Designing a minibinder against an SCP2 domain-containing protein

The target is an SCP2 domain-containing protein from a Gammaproteobacteria bacterium.

Target sequence: MSLNFPGIIKGPETLVAAAAPQALTANWVDLGDEQYVAGARRAGLWLTLDINDSTDARVRCLAKHESAGAEEYTLSIRTVGASDVKLEPEYFEFNVDEDCLMLLSVDLDGLVPYVQFQVQAGVVGATAGQIDAAYLTTAH

Starting binder: QRLRRLRRANRERLFAIARSERGMRELHRAAERLAERLSDDDPEATAAVTIDGLVVDIEAVPAPDGRVIFFRFRAADPR

A model of the two together, with the target as the first chain:
Amino acid sequence: MSLNFPGIIKGPETLVAAAAPQALTANWVDLGDEQYVAGARRAGLWLTLDINDSTDARVRCLAKHESAGAEEYTLSIRTVGASDVKLEPEYFEFNVDEDCLMLLSVDLDGLVPYVQFQVQAGVVGATAGQIDAAYLTTAH
Amino acid sequence: QRLRRLRRANRERLFAIARSERGMRELHRAAERLAERLSDDDPEATAAVTIDGLVVDIEAVPAPDGRVIFFRFRAADPR
């Protein structure tokens, strides 16, 4: 496993500014705009979460071959067990009990030109959680 | 309530560090060093780094077997 960002690091690109936080809902909602990441080897999604009454904050990355294209697929964690290949989870789930800065590092392998990050709550709760800020960096 | 305001202020300092190129590189370096310590014996490693006078705790949260790894950065409580 390598988290090294060799070469040129680009960004940060703002996905969610602090003045306009992104609320979590029971449905997947876009986290900022679609991002052009052609040629990037890795994407780093930086975000701050206020969990409030929500649980199981979720983030996913939809890869697309064309801008706003109908064909998209989720970049997922592939689980390879000792005896079989398991179904990949379609999202990354985290549960925090306090606000913190988080970095989600995603391998793009230089083959993904467009990505759309999305967020959801497993349980929204009385006061929904929210993404207070989100930024994207890429390594090429 | 005072502690909550101080924690929020330190969180905002941490986020400002992450928005700067220098701060982002320092956080990345610390995360990379922490990731190098991940092993079968210590799958959830932690570390601390001080940036611009702020103590930042770092926890690697292993993502199952994937192309994605997850880090949490927390500003240490004010002293």
């Amino acid at each position: 496993m390598s988290l090294n960002f060799p070469g040129i690091i680009k960004g940060p690109e703002t996905l969610v500014a602090a003045a306009a936080p992104q609320a979590l809902t029971a449905n997947w909602v876009d986290l900022g705009d679609e991002q052009y990441v052609a040629g990037a080897r890795r994407a780093g999604l930086w975000l701050t979460l206020d969990i409030n009454d929500s649980t199981d904050a979720r983030v996913r990355c939809l890869a697309k071959h064309e801008s706003a294209g109908a064909e998209e697929y989720t970049l997922s964690i592939r689980t390879v067990g000792a005896s079989d290949v398991k179904l990949e989870p379609e999202y990354f789930e985290f549960n925090v009990d306090e606000d913190c800065l988080m970095l989600l590092s995603v391998d793009l392998d230089g083959l993904v030109p467009y990505v759309q990050f999305q967020v959801q709550a497993g349980v929204v709760g009385a006061t929904a959680g929210q993404i207070d800020a989100a930024y994207l960096t890429t390594a090429h | 309530q005072r502690l909550r305001r101080l924690r929020r202020a330190n969180r905002e300092r941490l986020f400002a560090i992450a928005r700067s190129e220098r701060g982002m590189r320092e956080l990345h370096r610390a995360a990379e060093r922490l990731a190098e310590r991940l092993s079968d014996d210590d799958p959830e490693a932690t570390a601390a780094v001080t940036i611009d006078g702020l103590v930042v705790d770092i926890e690697a949260v292993p993502a199952p077997d994937g192309r994605v790894i997850f880090f949490r950065f927390r500003a240490a409580d004010p002293r």

All structures and outcomes here are computed predictions, untested by experiment.

The starting binder is our first template, the design each variant is compared with. What happens with L to W at position 14, where its first helix rests on target L101?

Result: The mutation is predicted to destabilize the complex severely, and no reliable binding arrangement emerges. Tryptophan may be too bulky here.

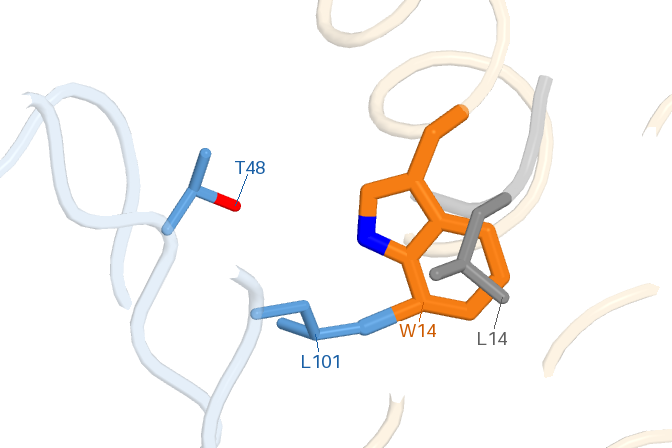
L to W at position 14 near target T48 and L101, with the old side chain gray, the new one orange and target residues blue. These views use one predicted model apiece and draw its polar contacts as dashes; a bond that most other predictions lack is treated as absent in the text.

What about D to L at position 65, R to D at position 67 and F to I at position 73? Binder D65 grazes target I77 and R78, and R67 bonds to target D107's backbone and pairs with D109. F73, in the third strand, contacts target W46, L101 and L103.

Result: Binding is predicted to weaken. The binder's placement becomes uncertain, and no single mutation can be blamed.

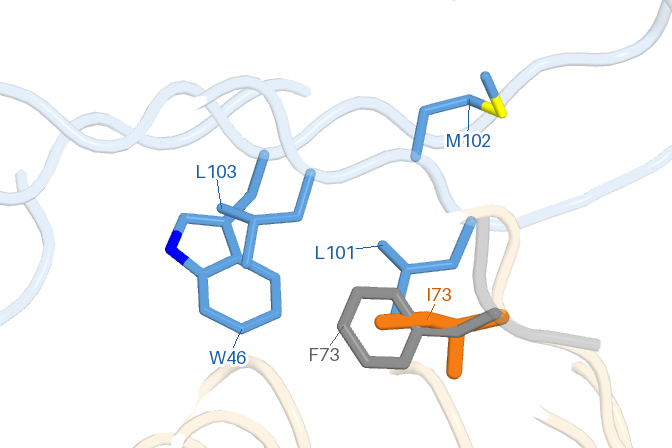
F to I at position 73, with target W46, L101 and L103.

Suppose that same hydrophobic patch meets a larger ring, with F to W at position 73 alone?

Result: This is predicted to be highly damaging, leaving no dependable structure. The space probably fits phenylalanine too closely to admit tryptophan.

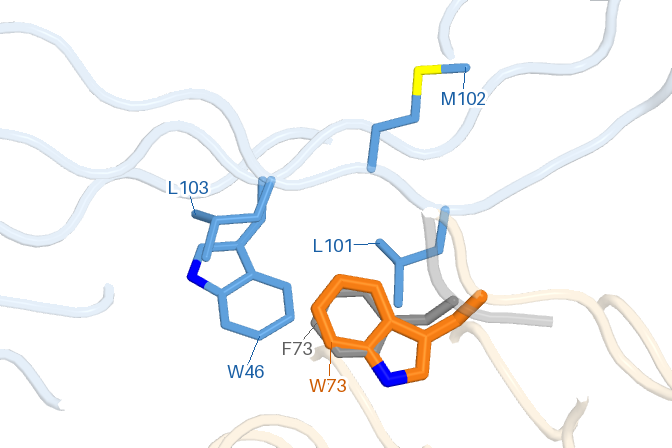
F to W at position 73, with target W46, L101 and L103.

How does the first helix take R to Y at position 11, L to A at position 14 and A to G at position 18? Binder R11 forms a salt bridge with target D99, while L14 and A18 touch target L101.

Result: Predicted binding weakens sharply, without a trustworthy arrangement. Lost charge, reduced hydrophobic surface and glycine's flexibility could all contribute.

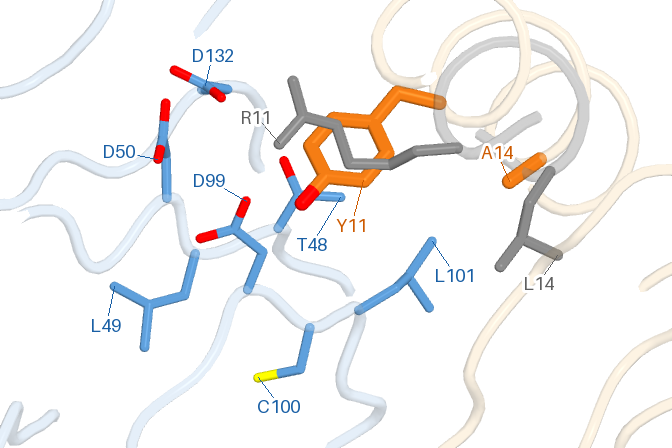
R to Y at position 11 and L to A at position 14, with target D99 and L101.

Now consider L to Y at position 14, A to Y at position 63 and F to W at position 73. Binder L14 and F73 share target L101, and A63 brushes target I77. What follows?

Result: The complex is predicted to be strongly destabilized, its geometry unresolved. Tryptophan at 73 does this alone, so we learn little about the tyrosines.

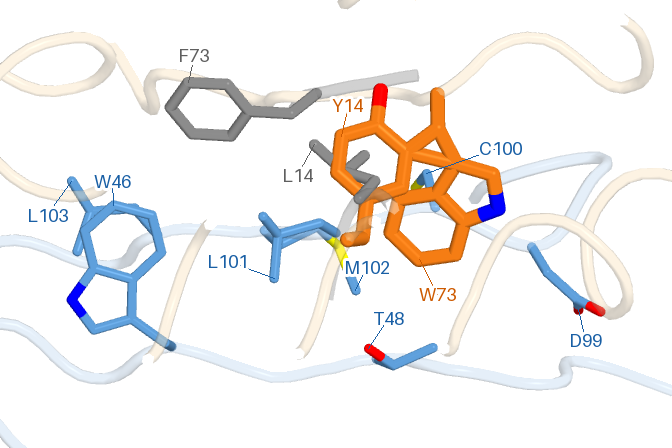
F to W at position 73 and L to Y at position 14, overlaid on the template's pose near target W46 and L101.

Binder F70 lies against target F94 and M102. What does F to A at position 70 do?

Result: It is predicted to strengthen binding, and this variant becomes the template. The binder shifts: A70 meets target L104, E21 reaches target P12, and R67 releases target D107 and D109. Removing the ring may let the strand settle more comfortably.

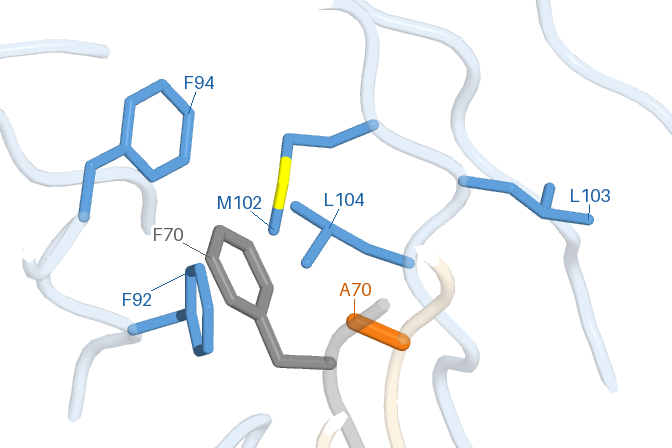
F to A at position 70, with target F94, M102 and L104.

What of F to Y at position 15, whose ring touches target T48, C100 and L101?

Result: The mutation is predicted to be tolerated, with no real gain, so the template stays. Tyrosine hydrogen-bonds to target C100's backbone but loses L101, perhaps an even trade.

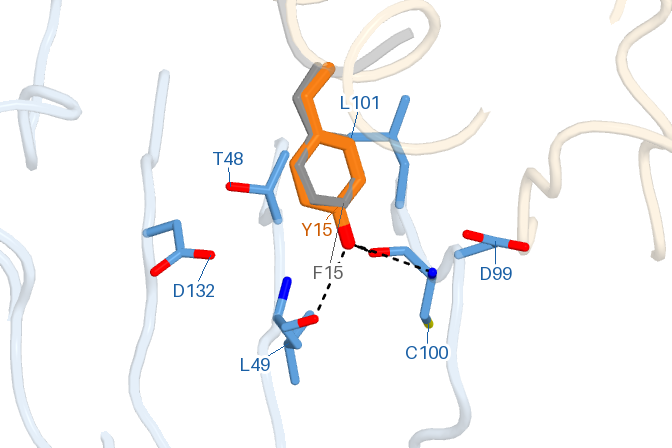
F to Y at position 15, with target T48, C100 and L101.

Take R to K at position 11, F to I at position 15 and R to S at position 25. Binder R11 pairs with target D99, F15 covers target T48, C100 and L101, and R25 skims target I8 and G11. How do they fare?

Result: A large loss of binding is predicted. In a shifted arrangement, K11 pairs with target D50, D99 and D132, but I15 retains only T48. Extra salt bridges apparently cannot replace the lost packing, though no mutation is isolated.

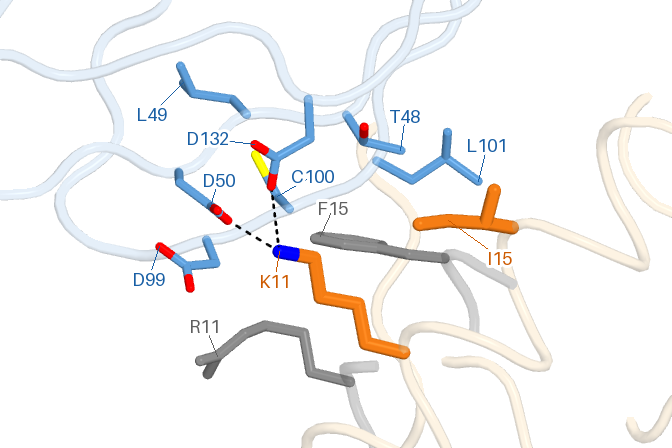
F to I at position 15 and R to K at position 11, with target T48, D50, D99 and D132.

What about L to N at position 14, E to N at position 36 and R to Y at position 74? Binder L14 contacts target L101, E36 grazes target S2, and R74 pairs with target E98.

Result: Together they are predicted to destabilize the complex. The binder moves, with N14 beside target C100 and L101 and Y74 against C100. Losing the E98 salt bridge and placing a polar group on leucine are plausible costs.

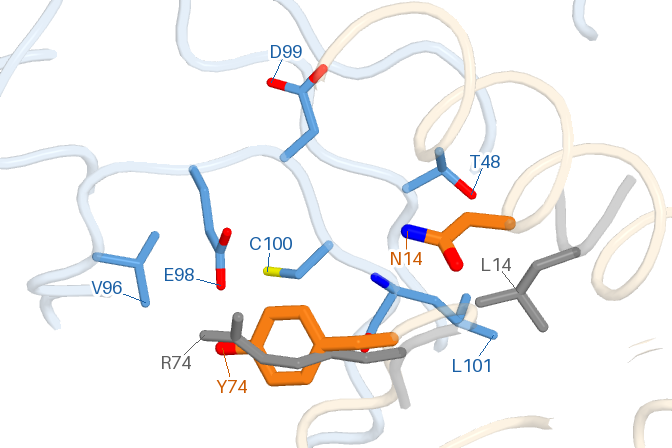
L to N at position 14 and R to Y at position 74, with target E98, C100 and L101.

Where do E to Y at position 36, G to I at position 66 and I to E at position 69 lead? Binder E36 and G66 lightly touch target S2 and L3, respectively. I69 rests on target F92 and bonds to S105's backbone.

Result: The combination is predicted to be damaging. The binder repositions, I66 meets target I77, and E69 keeps the backbone bond but exchanges F92 for target M1 and a salt bridge with R42. That hydrophobic contact may be worth more than the charge pair.

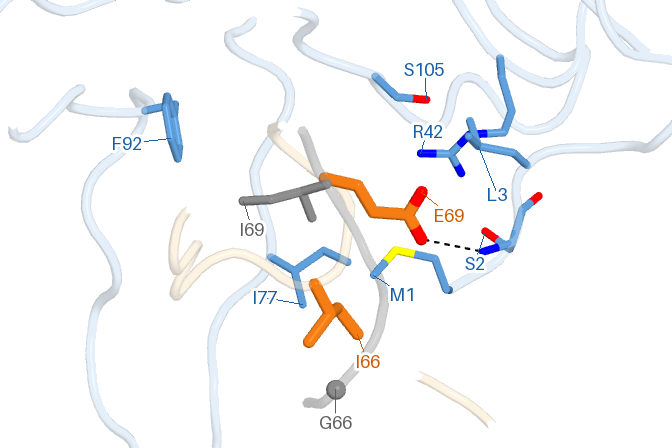
I to E at position 69 and G to I at position 66, with target R42, I77 and F92.

Binder F71 touches target F5 and L103 and bonds to L103's backbone. What happens with F to V at position 71?

Result: Predicted binding is essentially unchanged, and the template stands. Valine keeps only the backbone bond, suggesting the ring is dispensable.

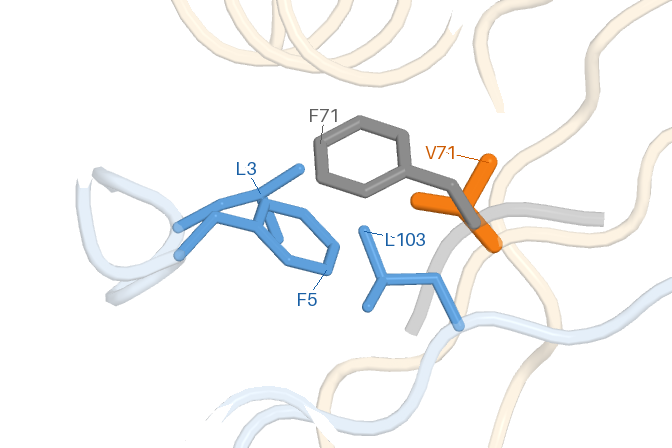
F to V at position 71, with target F5 and L103.

And R to A at position 25, which only skims target I8 and G11?

Result: This is predicted to weaken binding. Alanine still brushes target I8, and the contacts offer no clear explanation.

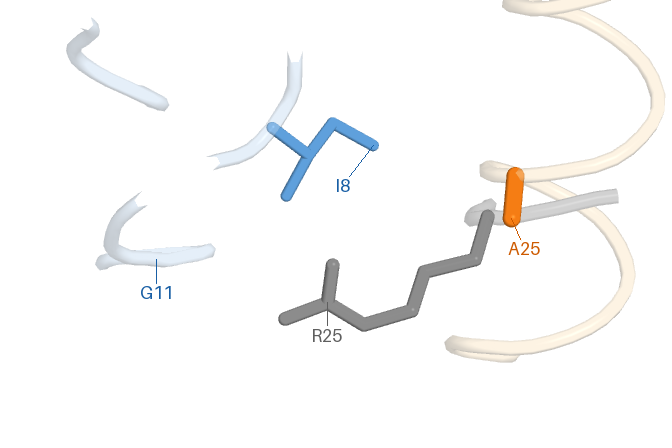
R to A at position 25, with target I8 and G11.

What does a charge reversal do, with E to R at position 36, in faint contact with target S2?

Result: It is predicted to be neutral and is not kept. Arginine finds no lasting partner, so charge probably matters little here.

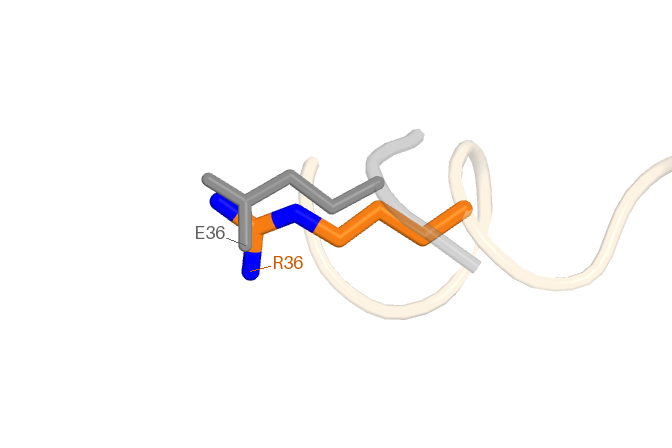
E to R at position 36, with no target residue near enough to draw.

How about F to M at position 71, replacing the ring beside target F5 and L103 with a flexible chain?

Result: The mutation is predicted to stabilize the complex, giving a new template. Like valine, methionine keeps just the backbone bond. In the second helix, binder R25 now hydrogen-bonds to target I8's backbone and A31 meets target F5, so the benefit may be indirect.

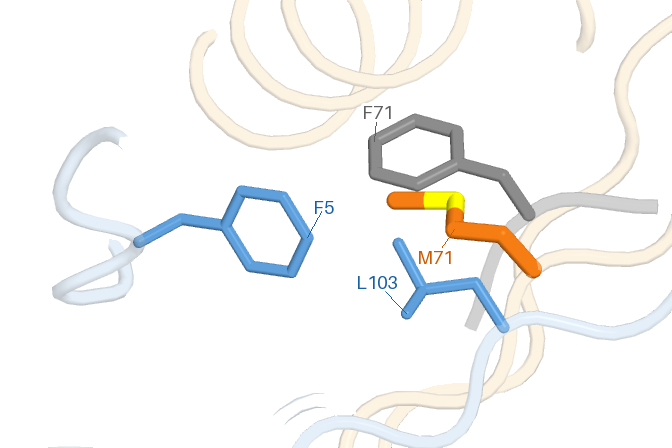
F to M at position 71, with target F5 and L103.

Binder A18 sits against target L101. What comes of A to F at position 18?

Result: Weaker binding is predicted. The ring reaches target W46, T48, L101 and Y135, but binder R19 and M24 lose Y135. It seems to displace its neighbors.

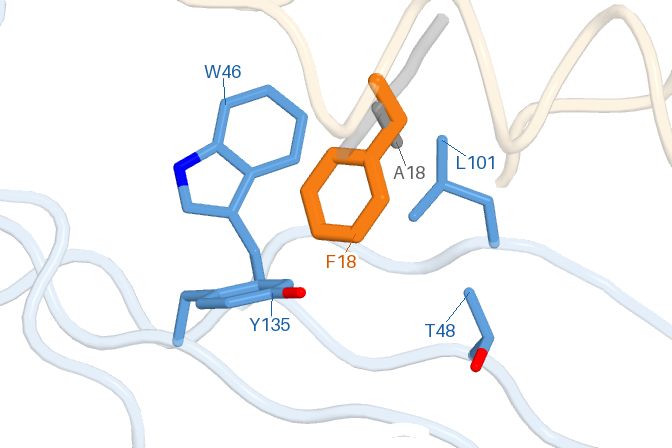
A to F at position 18, with target W46, T48, L101 and Y135.

What if we combine F to Y at position 15, E to D at position 21 and F to V at position 73? Binder F15 contacts target T48, C100 and L101, E21 contacts target P12, and F73 contacts target W46, L101 and L103.

Result: The variant is predicted to be very damaging. Y15 holds only T48, D21 scarcely reaches P12, and V73 loses L103. Tyrosine was tolerated on an earlier template, so suspicion falls on the shortened side chains.

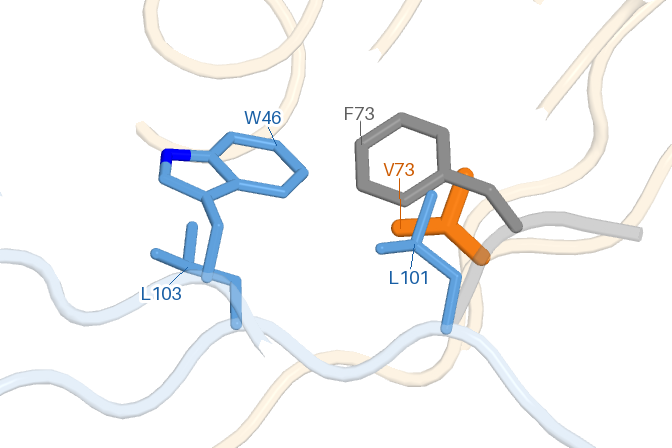
F to V at position 73, with target W46, L101 and L103.

What about Q to S at position 1, R to D at position 67 and R to M at position 72? Binder Q1 has no lasting target contact, R67 now makes backbone hydrogen bonds with target R42 and D107, and R72 lies on target C100 and M102.

Result: The set is predicted to be advantageous and is kept. S1 stays free, D67 forms a salt bridge with target R78, and M72 meets target V96. Both new contacts suit their partners chemically, but neither earns sole credit. Aspartate at 67 also appeared in a poorer variant, so context may matter.

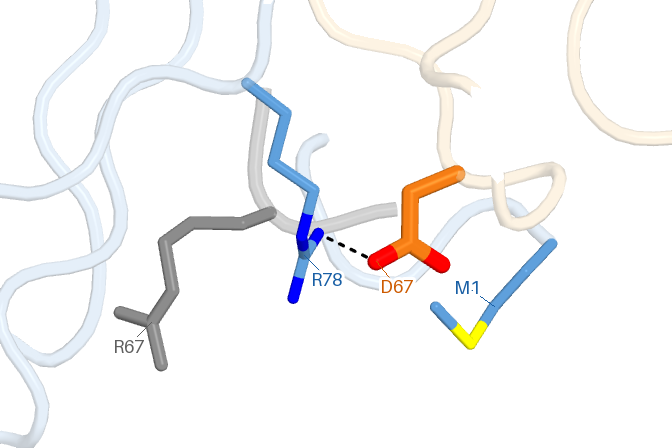
R to D at position 67, with the old binder overlaid on the new pose near target M1 and R78.

This is the best design, predicted to bind far better than the start. It carries S1, D67, A70, M71 and M72.

Final binder: SRLRRLRRANRERLFAIARSERGMRELHRAAERLAERLSDDDPEATAAVTIDGLVVDIEAVPAPDGDVIAMMFRAADPR

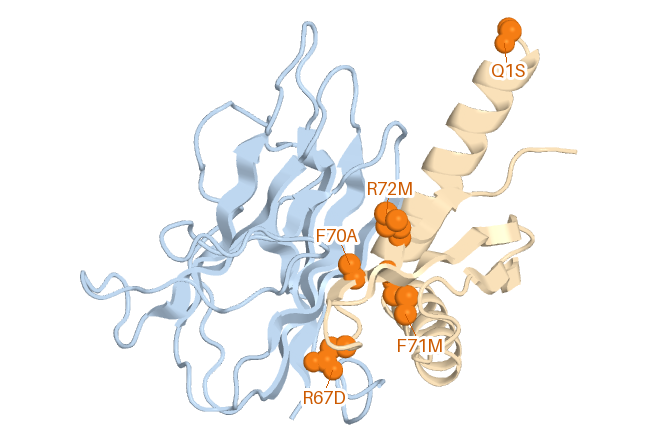
The final complex, target pale blue and binder pale orange, with changed side chains as orange spheres.

So what does this target want? The predictions favor a strand whose backbone, at binder positions 69, 71 and 73, pairs with target S105, L103 and L101. Along it, they favor isoleucine at 69 against target F92, a small residue at 70, methionine at 71 and phenylalanine at 73 against target W46 and L101. Binder L14, an aromatic residue at 15 and a small one at 18 cover target L101, while M24, L27 and H28 gather around target W46.

Around this core, the favored design matches charges, though these are never tested singly: binder R11 with target D50 and D99, R74 with target E98, and D65 and D67 with target R78. The predictions argue for keeping R25, and against tryptophan at 14 or 73, phenylalanine at 18 or 70 and, less certainly, trading hydrophobic contacts for salt bridges.